Engineer: The target is an HTH marR-type domain-containing protein from Alteromonadales.

Target sequence: MQNMPSIKRCTREELAPEQDLGRLVSFLRSRLAIHVDAKLLPMDLTSAQYIVVVLLARESVNTLAGLCEYMVYDRGAMSRLLNRLEEKGLIIKTQCELDKRSTILCLSEKGKALCPEIMPVVNEVYAQALNGFSEPEKNQIIDLLFKAINNLDTLPEIPPHK

Starting binder: GMEKIKELLRELYKSAGKPYTEKDVDVVAEQVLDIMDGPDPEYLGENIVDFLLVLFPGAKREVYEKILRYLFKDDEDQYQQAIRYLESQ

Here is the predicted structure of the unmutated complex.
């Protein structure tokens, strides 16, 4: 019996890059999140919640708007997720007086203590996804994904100063 | 809402023969809600089915269908997509 069920949405022979890139990326993201969810269950966390905890620990993002942008969540969905993290005592919400409607987020002491336990669990899933990759293949998948992302992020727009 | 999802998850645990606590049910219910609220609305049915199959392997078909019916009670097209996908697995 397999540790991981064989779940199939399509065969490799059916995929063309210009037609199926989005579907394949979405499928990979969903598969990673599902398996992370399974591993995080004993830690009282969801895969979405762990991302918030890690982002706050790295001080990369600390507002609701920033989290929505990073995770591609609408404000209602993010607000519900943050409320559950607050109920678990993992985050603290503070009102920003300079921007009267902004909420500033940071980890509680409990949230900070949890962070080092998260990454080994997540790394197990990533290692499983990369099983059988050579070191050049691991570097190549990162490089190719970054190239595609960069192409989209560098689409022309008018610079703010002239 | 949440209490109905937990009820249906308990049925999935029992059908799969998988031991659980009420804390397990609480966390998995949050995971379901996060998926329902997450990105990729076009693939939502497939994403939920994949999640249920990973977490509750070997549960009876009708028990998967029961929670899918509830989750998509207001979206018949998504329900049918999820069911067709489940049948193909």
């Amino acid at each position: 019996m397999q540790n991981m069920p064989s779940i199939k949405r399509c065969t490799r022979e059916e995929l063309a890059p210009e037609q199926d890139l989005g579907r394949l990326v979405s499928f990979l993201r969903s598969r990673l999140a599902i398996h992370v969810d399974a591993k995080l269950l004993p830690m009282d966390l969801t895969s979405a919640q762990y991302i918030v905890v890690v982002l706050l620990a790295r001080e990369s993002v600390n507002t609701l708007a920033g989290l929505c942008e990073y995770m591609v969540y609408d404000r209602g969905a993010m607000s519900r997720l943050l409320n559950r993290l607050e109920e678990k005592g993992l985050i603290i919400k503070t009102q920003c007086e300079l921007d009267k409607r902004s909420t500033i987020l940071c980890l509680s002491e409990k949230g900070k203590a949890l962070c080092p336990e998260i990454m080994p669990v997540v790394n197990e899933v990533y290692a499983q996804a990369l099983n059988g990759f050579s070191e050049p293949e691991k570097n190549q998948i990162i490089d190719l994904l970054f190239k595609a992302i960069n192409n989209l992020d560098t689409l022309p727009e008018i610079p703010p100063h002239k | 809402g949440m209490e109905k999802i937990k009820e249906l998850l308990r049925e999935l645990y029992k059908s799969a023969g998988k031991p659980y606590t009420e804390k397990d049910v609480d966390v998995v219910a949050e995971q379901v809600l996060d998926i329902m609220d997450g990105p990729d609305p076009e693939y939502l049915g497939e994403n939920i089915v994949d999640f249920l199959l990973v977490l509750f392997p070997g549960a009876k078909r009708e028990v998967y269908e029961k929670i899918l019916r509830y989750l998509f009670k207001d979206d018949e097209d998504q329900y049918q997509q999820a069911i067709r996908y489940l049948e193909s697995q």

All structures and binding outcomes here are computational estimates, and none has been measured.

The first step is N47H. The binder's Asn47, in helix 3, hydrogen-bonds to target Arg9 and Ser30. How does histidine fare?

Analyst: Predicted affinity increases, and N47H joins the parent sequence. His47 rests against target Ser30 and Ile34. The ring's broader surface probably outweighs the lost hydrogen bonds and binder Glu46's lost salt bridge to target Arg9.

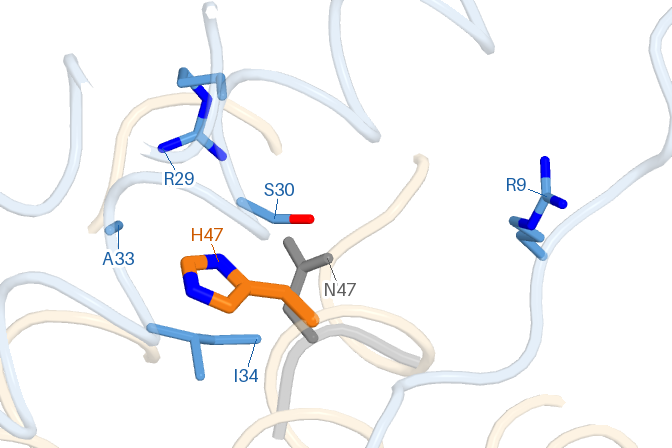
N47H, with the old side chain gray, the new one orange, and target residues including Arg9, Ser30 and Ile34 blue. Each close-up shows one of several predicted models, with close polar atoms joined by dashes; some don't hold up in repeat predictions, and the text doesn't count them.

Engineer: The binder's loop residue Tyr43 lies against target Arg23 and Ser26. What does Y43K do?

Analyst: It is predicted to destabilize the complex, so tyrosine stays. Lysine gives up the ring's packing and puts a positive charge near target Arg23, and both effects may contribute.

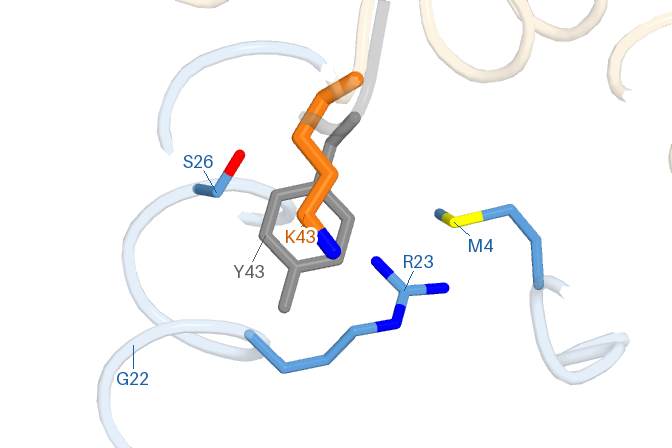
Y43K beside target Arg23 and Ser26.

Engineer: What about Q89D, where the binder's terminal glutamine touches target Lys8?

Analyst: Predicted binding is essentially unchanged, and Gln89 remains. Aspartate forms a salt bridge with that lysine, but an ion pair at a potentially mobile chain end may be worth little.

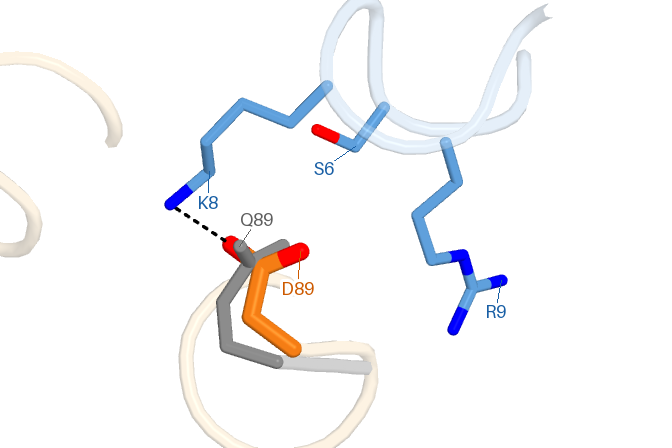
Q89D with target Ser6, Lys8 and Arg9.

Engineer: Glu30, in binder helix 2, hydrogen-bonds to target Gln49, contacts Arg84, pairs with Lys88 and sits near the like-charged Asp44. What happens with E30R?

Analyst: Predicted affinity decreases sharply, and the mutation is dropped. Arginine bridges to target Asp44, but the glutamate's interactions vanish and the binder shifts, its Lys23 and Val27 losing hold of Asp44. A positive charge probably fits poorly beside target Arg84 and Lys88, and may compete with binder Lys23 for its partner.

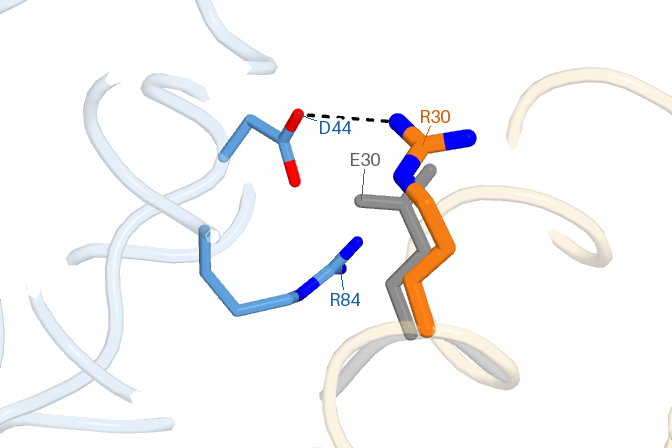
E30R near target Asp44 and Arg84, with the old binder overlaid on the new pose.

Engineer: Phe51, in binder helix 3, presses against target Ile34 and Asp37. How does F51N compare?

Analyst: It is a poorer predicted binder, so Phe51 is kept. Asparagine reaches only Ile34, and binder His47 loses its own contact with that target residue. A small polar side chain likely covers this patch less well than an aromatic ring.

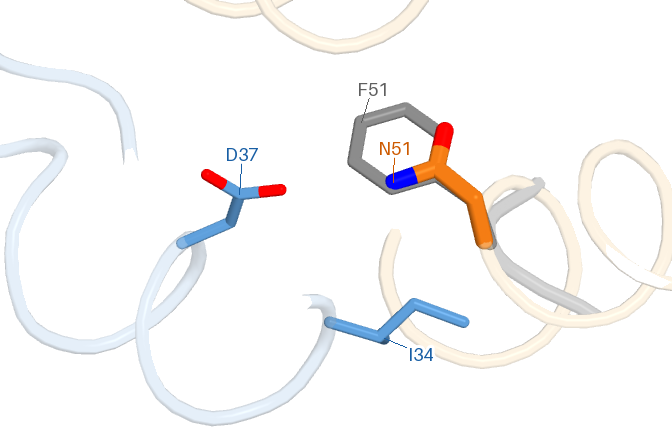
F51N next to target Ile34 and Asp37.

Engineer: And E46K? In this comparison, Glu46 in binder helix 3 has no consistent target partner.

Analyst: The charge reversal is computed to be neutral and is not adopted. Lysine finds no lasting partner either. Glu46 pairs with target Arg23 in some models of the parent sequence, but that pairing seems dispensable.

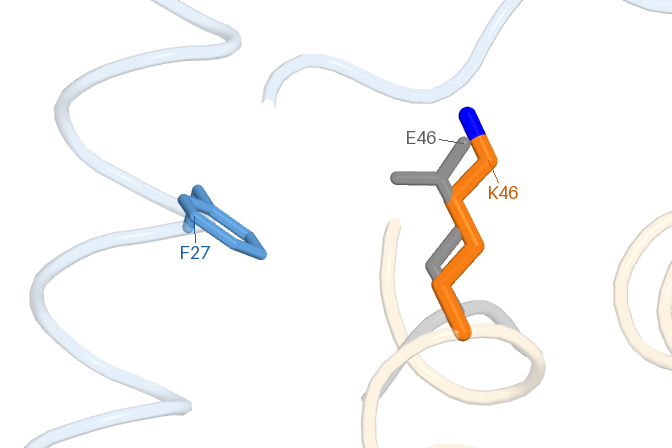
E46K shown with target Phe27.

Engineer: The binder's loop residue Pro39 nestles against target Val72 and Tyr73. What follows from P39G?

Analyst: Predicted affinity holds about level, and proline stays. Glycine only grazes target Arg29, which gains a hydrogen bond to the backbone of binder Gly38 and loses its salt bridge to binder Asp40. The gains and losses may cancel.

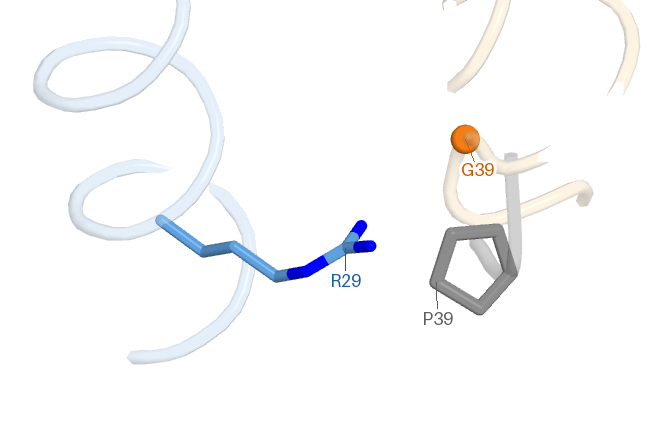
P39G near target Arg29, with the old binder overlaid on the new pose.

Engineer: Gln31, in binder helix 2, hydrogen-bonds to the target backbone at Asp37 and Leu45, and lies against Asp37 and Thr46. What about Q31M?

Analyst: It is predicted to stabilize the complex, so the parent sequence now carries N47H and Q31M. Methionine gives up the hydrogen bonds, keeps the packing and also reaches target Leu41. Covering that leucine is plausibly worth more than polar bonds that must compete with water.

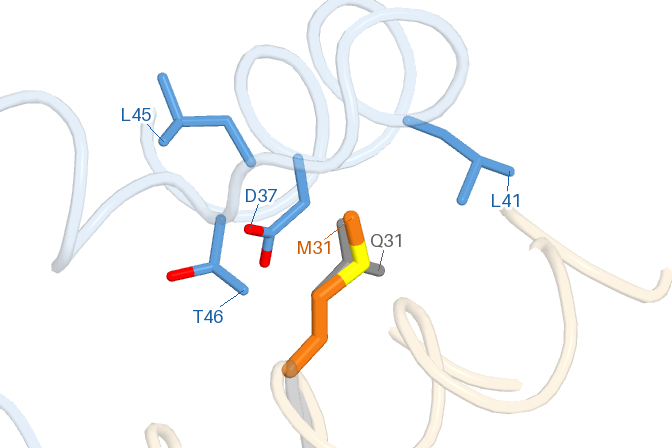
Q31M among target Asp37, Leu41, Leu45 and Thr46.

Engineer: E30D shortens the binder's acid facing target Gln49, Arg84 and Lys88. Does length matter?

Analyst: The predictions show little difference, and Glu30 is retained. Aspartate keeps those partners and adds a salt bridge to Arg84. Together with E30R, this suggests that charge matters more than reach here.

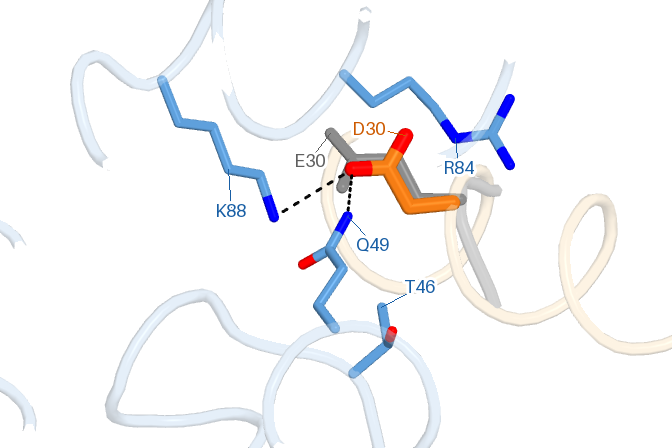
E30D with target Gln49, Arg84 and Lys88.

Engineer: Binder Met31 now touches target Asp37, Leu41 and Thr46. How does M31R do?

Analyst: It is computed to be strongly unfavorable, so methionine remains. Arginine touches the same residues and hydrogen-bonds to the backbone of target Asp37, yet forms no salt bridge. Binder Val28, His47 and Phe51 each lose some packing. The likely cost is a bulky, charged group partly withdrawn from water, unsettling the surrounding fit.

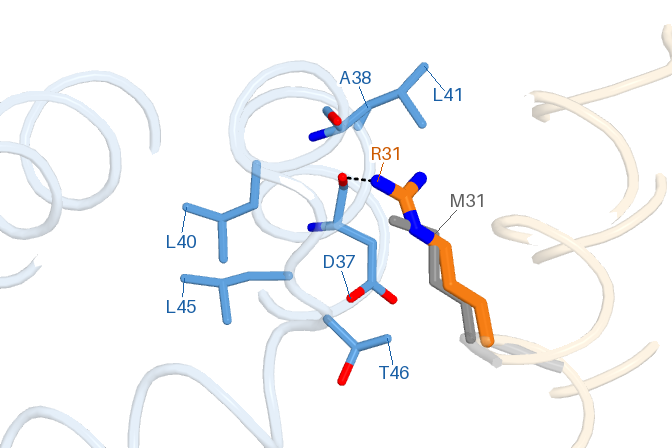
M31R among target Asp37, Leu41 and Thr46.

Engineer: Tyr85, in binder helix 5, only brushes target Phe27. What is the effect of Y85V?

Analyst: It is expected neither to help nor to hurt, and is set aside. Valine makes no persistent target contact, suggesting that the ring contributes little.

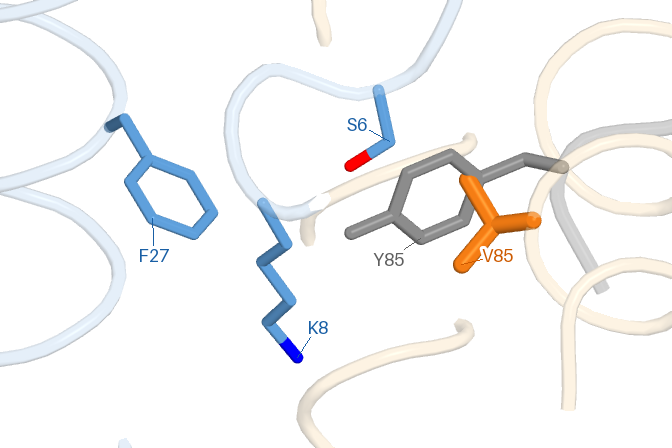
Y85V with target Ser6, Lys8 and Phe27.

Engineer: And Y85F, which removes just the hydroxyl from that lightly engaged tyrosine?

Analyst: Modelled binding stays about the same, leaving Tyr85 in place. Phenylalanine meets target Ser6, and the backbone of binder Ser88 gains a hydrogen bond to target Arg9, but these contacts appear peripheral.

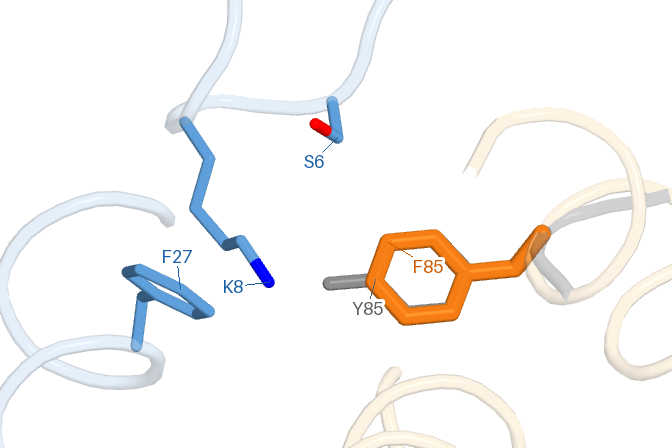
Y85F with target Ser6, Lys8 and Phe27.

Engineer: Leu33, in binder helix 2, makes glancing contact with target Arg84. What does L33I change?

Analyst: Predicted affinity hardly moves, and leucine is kept. Isoleucine skims the same arginine, so branching probably matters little. A new hydrogen bond from the backbone of binder Asp34 to target Tyr73 brings no evident benefit.

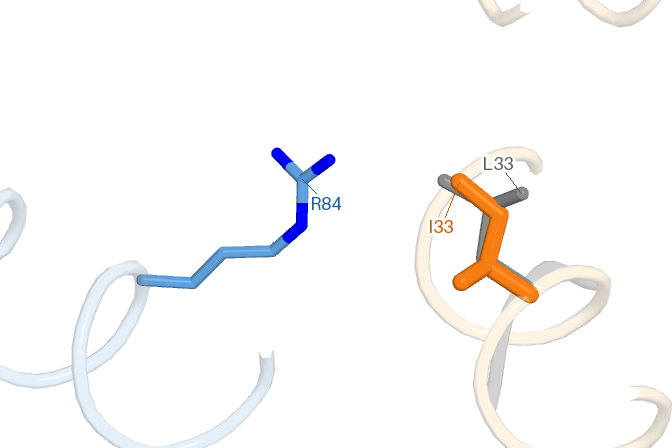
L33I beside target Arg84.

Engineer: Asp24, in the same binder helix, scarcely reaches target Leu41. How about D24Y?

Analyst: It is a comparable predicted binder and is not carried forward. Tyrosine lies across target Leu41 and Pro42. The contacts do not explain why this added packing yields no gain.

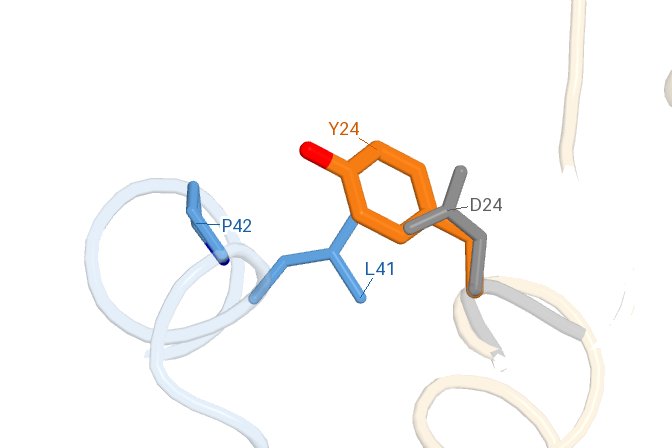
D24Y next to target Leu41 and Pro42.

Engineer: P39S puts serine in place of the binder proline that meets target Val72 and Tyr73. What is the result?

Analyst: This step is computed to be roughly neutral, so the parent sequence stands. Serine has no regular target contact, and binder Glu46 loses its pairing with target Arg23. As with glycine, the proline's packing appears nonessential.

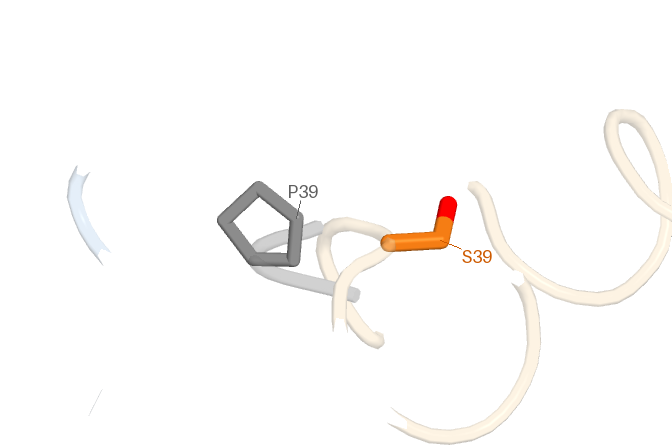
P39S, with the old binder overlaid on the new pose.

Engineer: What about D24E, lengthening the binder aspartate at the fringe of target Leu41?

Analyst: Predicted affinity is similar, and Asp24 stays. Glutamate settles against that leucine, but as with tyrosine, extra contact from this position seems to add little.

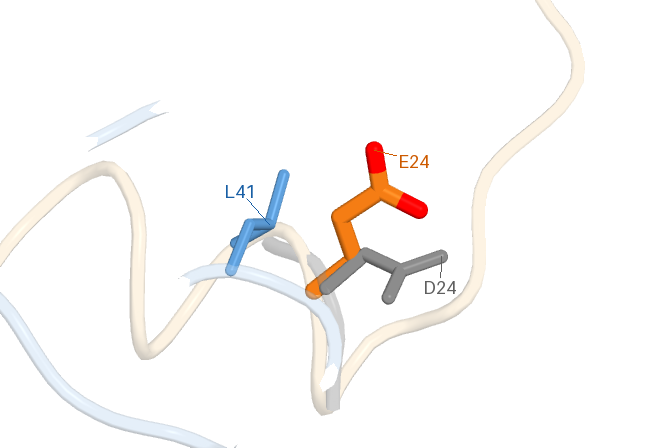
D24E beside target Leu41.

Engineer: Which design comes out best overall?

Analyst: The one carrying N47H and Q31M, a far better predicted binder than the starting design.

Final sequence: GMEKIKELLRELYKSAGKPYTEKDVDVVAEMVLDIMDGPDPEYLGEHIVDFLLVLFPGAKREVYEKILRYLFKDDEDQYQQAIRYLESQ

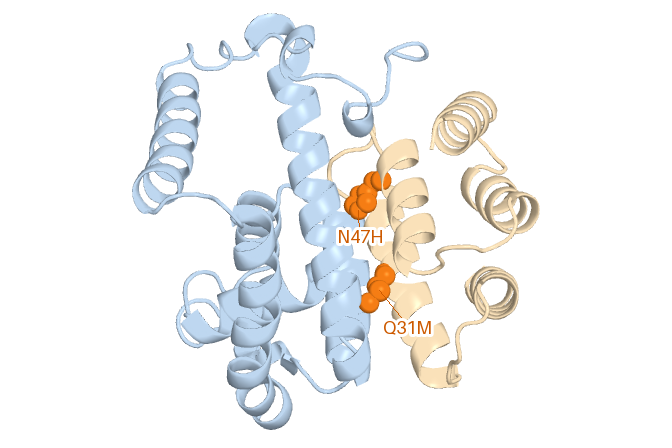
The final complex, with the target pale blue, the binder pale orange, and the binder's Met31 and His47 side chains as orange spheres.

Engineer: So what does this target want from a binder?

Analyst: The predictions favor close packing along the target helix bearing Ser30, Ile34, Asp37 and Leu41. On the binder, that means nonpolar methionine at 31, histidine at 47 and an aromatic ring at 51, with Tyr43 covering target Arg23 and Ser26. Binder Val27, Val28 and Val54 add to this surface, though no step tests them.

They also favor complementary charges around it. Binder position 30 suits either acid, facing target Arg84 and Lys88. Binder Lys23, Asp34, Asp37 and Asp40 form modelled salt bridges with target Asp44, Arg84, Arg80 and Arg29, respectively, although their individual worth is untested.

The predictions argue most strongly against arginine at binder positions 30 and 31, and also against lysine at 43 and asparagine at 51. Positions 24, 33, 39, 46, 85 and 89 tolerate the mutations tried without a clear gain, so an added contact alone is weak grounds for expecting tighter binding.